The target was a bacterial helix-turn-helix domain-containing protein, and the binder was a 115-residue nanobody.

Target sequence: MNLGDIGTYIRERRRVLGITLKDLAELSGIGINTLNKIELGQANPTFRILMELFDVLGLEMSLSPKRTDVMKGPES

Starting nanobody sequence: QVQLQESGGGLVQPGGSLRLSCAASGSISSLYMMGWYRQPPGKQREWVATIFNSGRIKYADSVKGRFAISRDNAKNTVYLQMNDLKPEDTAVYYCNAVRGRSGSWGQGTQVTVSS

The two are predicted to dock like this:
């Protein structure tokens, strides 16, 4: 997962909620230009900014151990 | 998807008060957040206030200190108490709620502040 994936998810979540970028900026307290760059994957926001944004969008982030399975590519 | 119905709009003089209600189908304790938006005549819709499941509340700067959002879980209803109303508060007010992966909007209630 990279900043582009996160930005796309934020935009899609906002669209599902039916709110504008301006609405989200005001609700989150994040500047509208910064927010636009975040949605495009063109910003590197702090973890605190990202967590506040997720909180107001009703999103959560979780961690999982990576799978240890061997890929079934050429070796299989 | 939750069904939302706003009520309590009307005509009021400047300095007056109104309380808007937003009744939800089903329990509001399962909603992550509920909020109020408004669309002034000829303008884009704008955010007003939000109350989260946790009880956290946020207001737009233009209404802070004059408006109060609250909820009543027993009645599955969110309220917007609007005090010291101004002509600039004239708008259609919409209720919004989020449950899980989707947001829902009511049909709106008209608030008109005019002398």
């Amino acid at each position: 997962m990279n900043l582009g994936d996160i930005g796309t998810y934020i935009r899609e979540r906002r669209r599902v909620l039916g709110i504008t970028l301006k609405d989200l900026a005001e609700l989150s307290g994040i500047g509208i230009n910064t927010l636009n760059k975040i949605e495009l994957g063109q910003a590197n926001p702090t973890f605190r900014i990202l967590m506040e944004l997720f909180d107001v969008l009703g999103l959560e982030m979780s961690l999982s151990p990576k799978r240890t399975d061997v890929m079934k590519g050429p070796e299989s | 998807q939750v069904q939302l119905q706003e009520s309590g709009g009307g005509l009021v003089q400047p300095g007056g008060s109104l309380r808007l209600s937003c009744a939800a189908s089903g329990s509001i304790s399962s909603l992550y957040m509920m909020g109020w938006y408004r669309q002034p005549p000829g303008k884009q819709r704008e955010w007003v206030a939000t109350i989260f499941n946790s009880g956290r509340i946020k207001y737009a700067d233009s209404v802070k200190g004059r408006f109060a959002i609250s909820r009543d879980n027993a009645k599955n209803t969110v309220y917007l108490q609007m005090n010291d109303l101004k002509p600039e508060d004239t708008a259609v007010y919409y209720c919004n709620a989020v449950r899980g992966r989707s947001g829902s909007w009511g049909q709106g209630t008209q608030v008109t502040v005019s002398s």

The site on the target was mostly helical. Val16, Leu17, Ile19, Leu27, Val56 and Leu57 supplied hydrophobic surface, alongside the acidic Asp23, Glu26, Glu52 and Asp55, the basic Arg13, and the loop residues Gly18 and Gly58. All structures were predicted, and the binding outcomes came from scoring their interfaces, with nothing measured.

Each candidate was built on and compared with the reference, meaning the best design up to that point. All edits were in the nanobody, which is numbered sequentially along its chain.

## Candidate 1: Arg56→Val

Arg56→Val in CDR2 reduced predicted binding. The arginine had formed salt bridges with the target's Glu52 and Asp55, which a short, uncharged valine could not replace. That loss was the likely cause, although the candidate could not be placed reliably on the target.

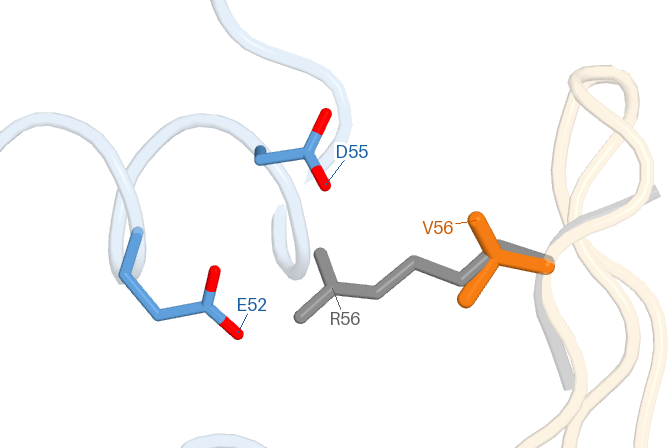
Arg56→Val laid onto the reference pose near target Glu52 and Asp55, with the old side chain gray, the new one orange and target residues blue. Each close-up shows one of several predicted models, with close polar atoms joined by dashes; some don't hold up in repeat predictions, and the text doesn't count them.

## Candidate 2: Lys58→Thr

With Lys58→Thr, also in CDR2, the nanobody was predicted to bind far worse. Lys58 had lain against the target's Leu27, hydrogen-bonded to its backbone and paired with Glu52. No dependable model of the new complex emerged, but threonine lacks both the long hydrocarbon stem and the charged tip that suited these neighbors.

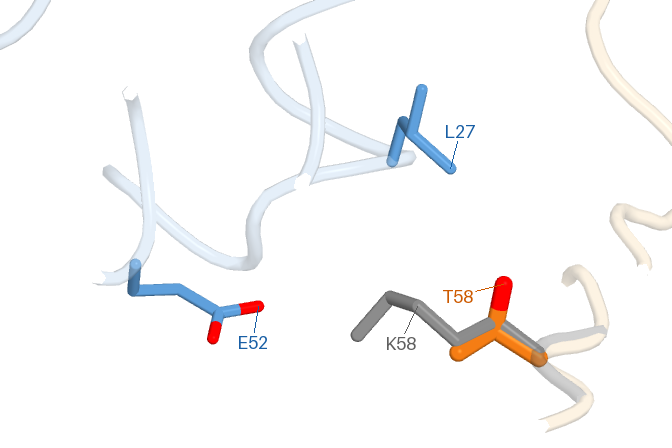
Lys58→Thr overlaid on the reference pose, with target Leu27 and Glu52.

## Candidate 3: Gly100→Trp

The CDR3 edit Gly100→Trp was inferior by the score. The glycine's backbone had hydrogen-bonded to the target's Arg13. A bulky indole may have crowded the site or reshaped the loop, though the binding mode was too uncertain to tell.

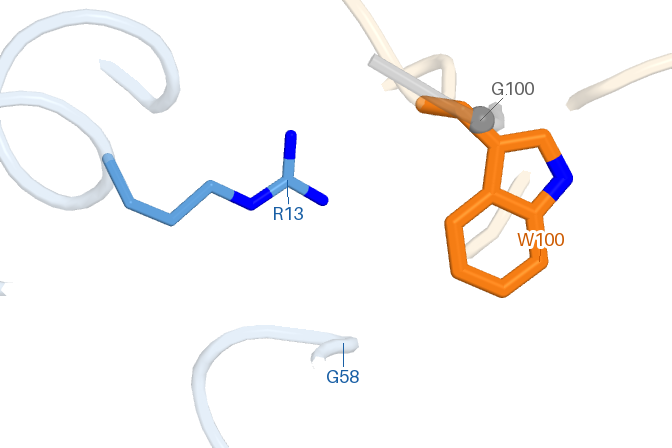
Gly100→Trp, with target Arg13 and Gly58.

## Candidate 4: Tyr32→Gly/Arg101→Glu

Tyr32→Gly/Arg101→Glu was expected to be a much weaker binder. In CDR1, Tyr32 had hydrogen-bonded to both the side chain and backbone of the target's Asp55 and rested against Asp55 and Gly58. In CDR3, Arg101 had only grazed the target's Arg13 and Val16. The edits removed a ring, probably loosened CDR1 and reversed a charge, but their effects could not be separated, and the new pose was unreliable.

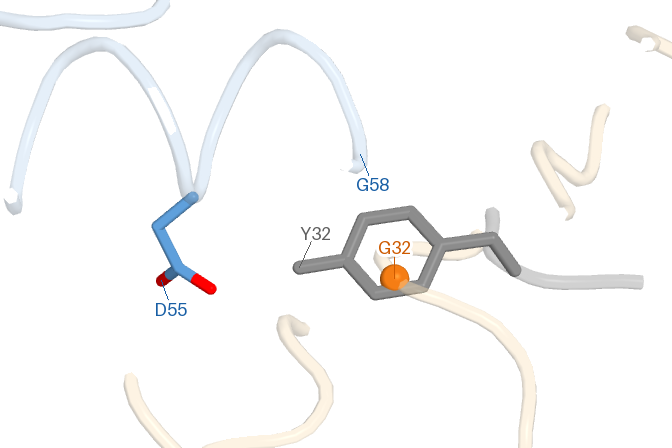
The Tyr32→Gly edit, with target Asp55 and Gly58.

## Candidate 5: Tyr32→Ile

Predicted binding was reduced by Tyr32→Ile. Isoleucine kept hydrophobic bulk but had no hydroxyl to offer the target's Asp55, and it branches close to the backbone. Either feature might have suited this spot poorly, and there was no trustworthy pose to distinguish them.

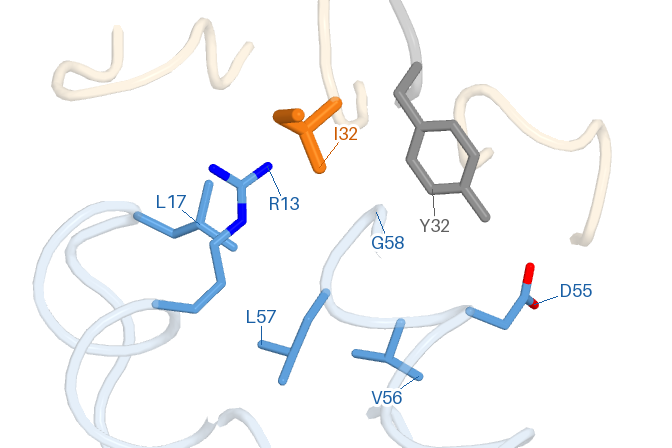
Tyr32→Ile, with target Arg13, Leu17 and Asp55 through Gly58.

## Candidate 6: Arg56→Gln

The Arg56→Gln candidate was predicted to bind worse, and its placement was uncertain. Glutamine is polar and fairly long, yet cannot form salt bridges with the target's Glu52 and Asp55. Taken with the valine result, this suggested that the position needed arginine's charge or reach.

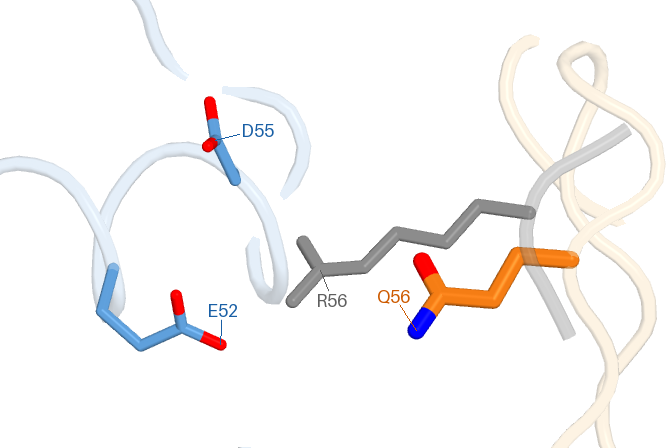
Arg56→Gln, with target Glu52 and Asp55.

## Candidate 7: Gly100→Arg/Arg101→Ile

Gly100→Arg/Arg101→Ile improved predicted binding and became the reference. Local contacts stayed the same: position 100 kept its backbone hydrogen bond to the target's Arg13, and position 101 still only brushed Arg13 and Val16.

Elsewhere, the backbone of framework Trp47 gained a hydrogen bond to the target's Glu26. The nanobody's Met33 and Tyr37 lost their packing against target Val56 and Ile19, respectively, and its Arg45 lost a hydrogen bond to the backbone of target Gly18. These shifts did not explain the gain, and this comparison alone could credit neither edit.

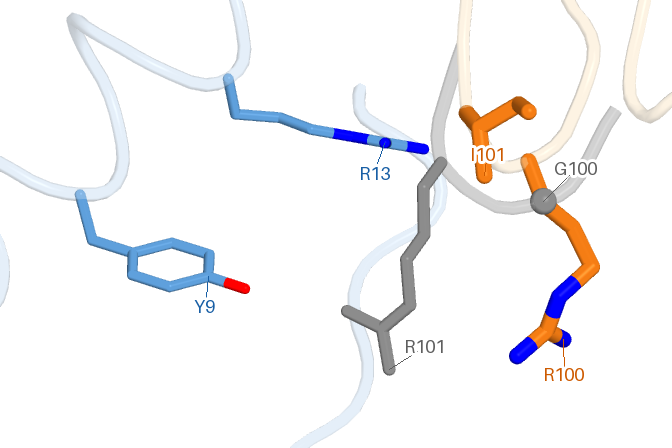
Gly100→Arg/Arg101→Ile, with target Tyr9 and Arg13.

## Candidate 8: Ser102→Ile

Ser102→Ile in CDR3 was far inferior to the new reference by the score. Serine had made only glancing contact with the target's Val16 and Leu17. Although those neighbors are hydrophobic, isoleucine yielded no convincing complex, perhaps because the loop had little room for a larger side chain.

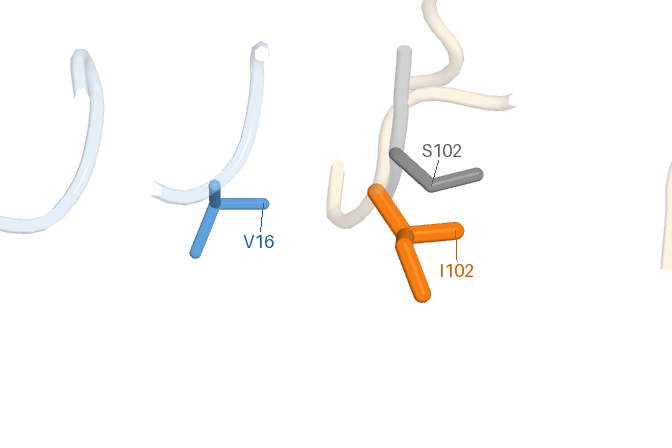
Ser102→Ile, with target Val16.

## Candidate 9: Gly103→Ala

Gly103→Ala was expected to give a stronger binder and was carried forward. The CDR3 glycine had scarcely reached the target's Val16 and Leu17, whereas alanine packed against Leu17. Its methyl group plausibly filled a small hydrophobic gap and may have steadied the loop.

In the framework, Tyr37 regained its contact with target Ile19, and Arg45 its bond to target Gly18. The Trp47 backbone bond moved from the target's Glu26 to Asp23, while the nanobody's Trp105 lost a bond to the Gly18 backbone.

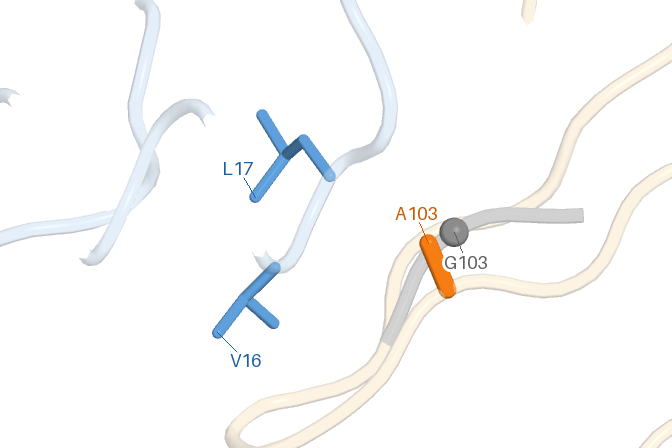
Gly103→Ala, with target Val16 and Leu17.

## Candidate 10: Met33→Gln

With Met33→Gln in CDR1, the design was predicted to bind better and took over as the reference. Methionine had been packing against the target's Leu17, while glutamine only skimmed Val56. The contacts did not account for the improvement, though a polar amide may have been better suited to a partly exposed position.

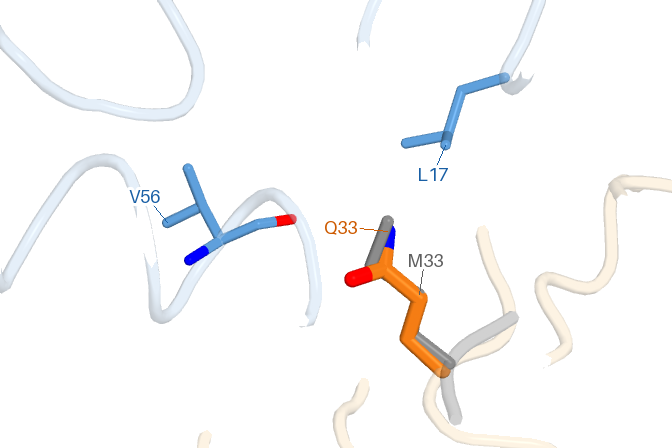
Met33→Gln, with target Leu17 and Val56.

## Candidate 11: Tyr32→Ser

Tyr32→Ser was superior by the score and was kept. Serine gave up the tyrosine's hydrogen bonds and packing at the target's Asp55, retaining just a faint contact with Gly58. However, the neighboring nanobody residue Gln33 gained a hydrogen bond to the backbone of target Val56.

A small polar residue may have let Gln33 settle into place. Isoleucine and glycine had been tried with Met33 still present, and glycine alongside another edit, so the preference at position 32 may have depended on its surroundings.

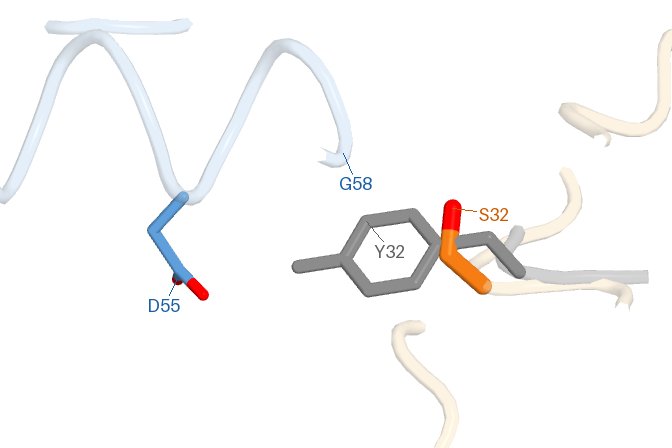
Tyr32→Ser, with target Asp55 and Gly58.

## Candidate 12: Lys58→Asn

Lys58→Asn sharply reduced predicted binding and left the pose unresolved. Asparagine can donate hydrogen bonds, but it is neutral and was probably too short to span the target's Leu27 and Glu52 as lysine had. The result echoed that of threonine.

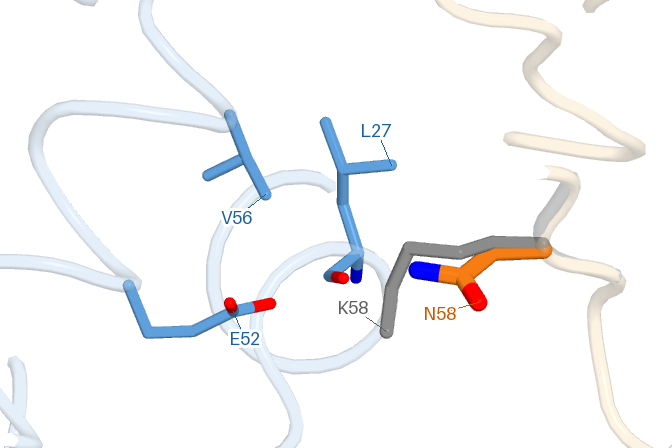
Lys58→Asn superimposed on the reference pose, with target Leu27, Glu52 and Val56.

## Candidate 13: Arg100→Lys/Ser102→Phe

The pair Arg100→Lys/Ser102→Phe was predicted to bind much worse. Lys100 preserved the backbone bond to the target's Arg13. Phe102 made only marginal contact with Arg13 and Val16, where serine had also brushed Leu17.

The nanobody's Arg99 lost its own backbone bond to Arg13. Its Asp61 gained a backbone bond to the target's Glu26, but with the two negative charges close together. Both the lost bond and the repulsion may have contributed. The result fitted a size limit at position 102, without isolating either edit.

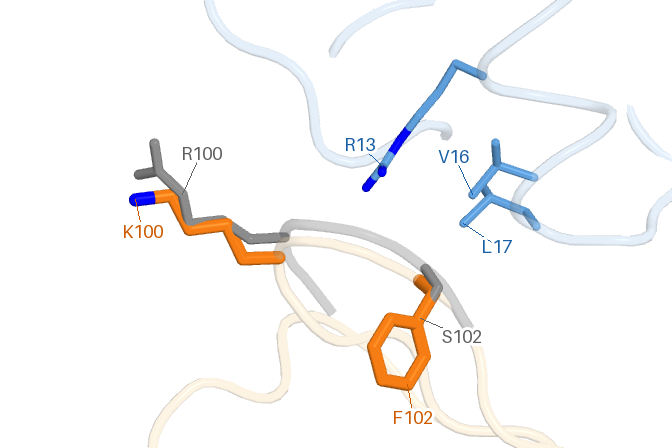
Arg100→Lys/Ser102→Phe, with target Arg13, Val16 and Leu17.

## Candidate 14: Arg100→Gly

Arg100→Gly, which restored the starting residue, gave an expected weaker binder. Glycine still bonded to the target's Arg13 through its backbone, but the bond from nanobody Arg99 again disappeared, and the Asp61 backbone again bonded to target Glu26. Arginine at position 100 therefore seemed to help indirectly, perhaps by favoring a loop shape that presented both backbone groups to Arg13.

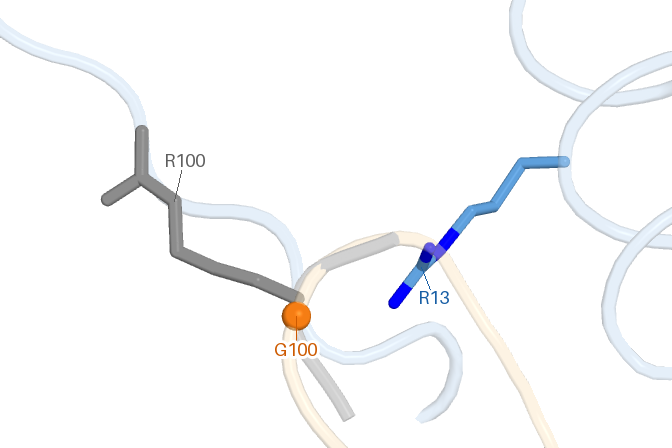
Arg100→Gly, with target Arg13.

## Candidate 15: Ile101→Thr

Predicted binding was essentially unchanged by Ile101→Thr, so the reference kept isoleucine. Both side chains made only light contact with the target's Arg13 and Val16. This tolerance, together with the glycine reversion, pointed to Arg100 as the likelier source of the gain in candidate 7.

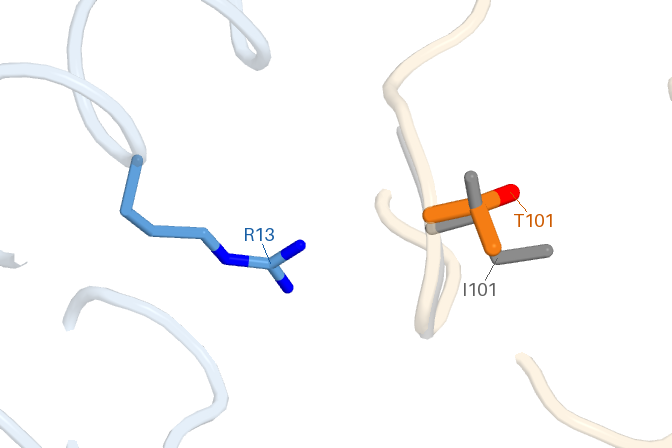
Ile101→Thr, with target Arg13.

## Candidate 16: Thr50→Ile

By the score, Thr50→Ile in CDR2 was markedly inferior. Threonine had sat just within reach of the target's Leu27, and the edited nanobody could not be positioned with any certainty. The added bulk or the missing hydroxyl may have disturbed nearby interface residues, since the slight original contact alone did not explain the drop.

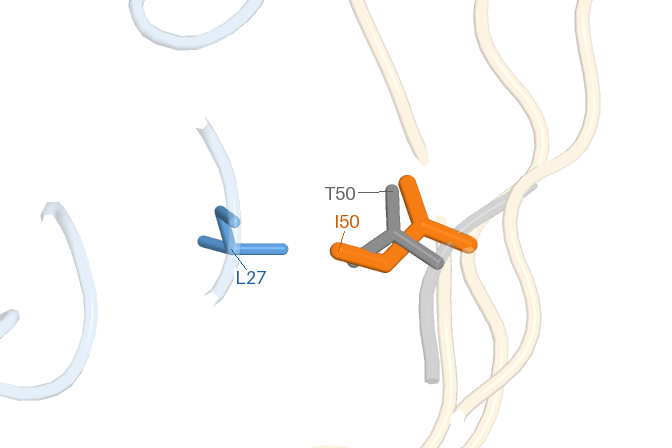
Thr50→Ile, with target Leu27.

## The overall design and the target's preferences

The best design was candidate 11, carrying Tyr32→Ser/Met33→Gln/Gly100→Arg/Arg101→Ile/Gly103→Ala. It was predicted to bind far better than the starting nanobody, and its interface was modelled with confidence.

Final nanobody sequence: QVQLQESGGGLVQPGGSLRLSCAASGSISSLSQMGWYRQPPGKQREWVATIFNSGRIKYADSVKGRFAISRDNAKNTVYLQMNDLKPEDTAVYYCNAVRRISASWGQGTQVTVSS

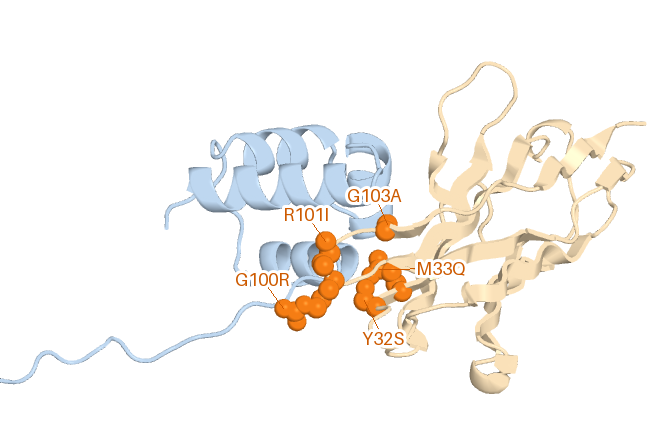
The final complex, with the target pale blue, the nanobody pale orange and the side chains that differ from the start as orange spheres.

The predictions favored long, positively charged side chains in CDR2, with Arg56 facing the target's Glu52 and Asp55, and Lys58 spanning its Leu27 and Glu52. Aromatic residues supplied much of the packing, although none of these four was varied: Tyr37 on target Ile19 and Asp23, Trp47 on Asp23, Glu26 and Leu27, Phe52 on Val56, and Trp105 on Gly18 and Ile19. Framework Arg45 and Trp105 also hydrogen-bonded to the target's backbone.

In CDR3, the favored arrangement set the compact hydrophobic Val98 and Ala103 against the target's Leu17, with the backbones of Arg99 and Arg100 bonded to its Arg13. Position 101 accepted isoleucine or threonine. In CDR1, the predictions preferred a small Ser32 beside a Gln33 that reached the backbone of target Val56.

The edits to avoid, according to the predictions, were shorter neutral residues at nanobody positions 56 and 58, glycine or tryptophan at 100, and larger hydrophobic residues at 50 and 102, where light contact with the target did not appear to mean spare room.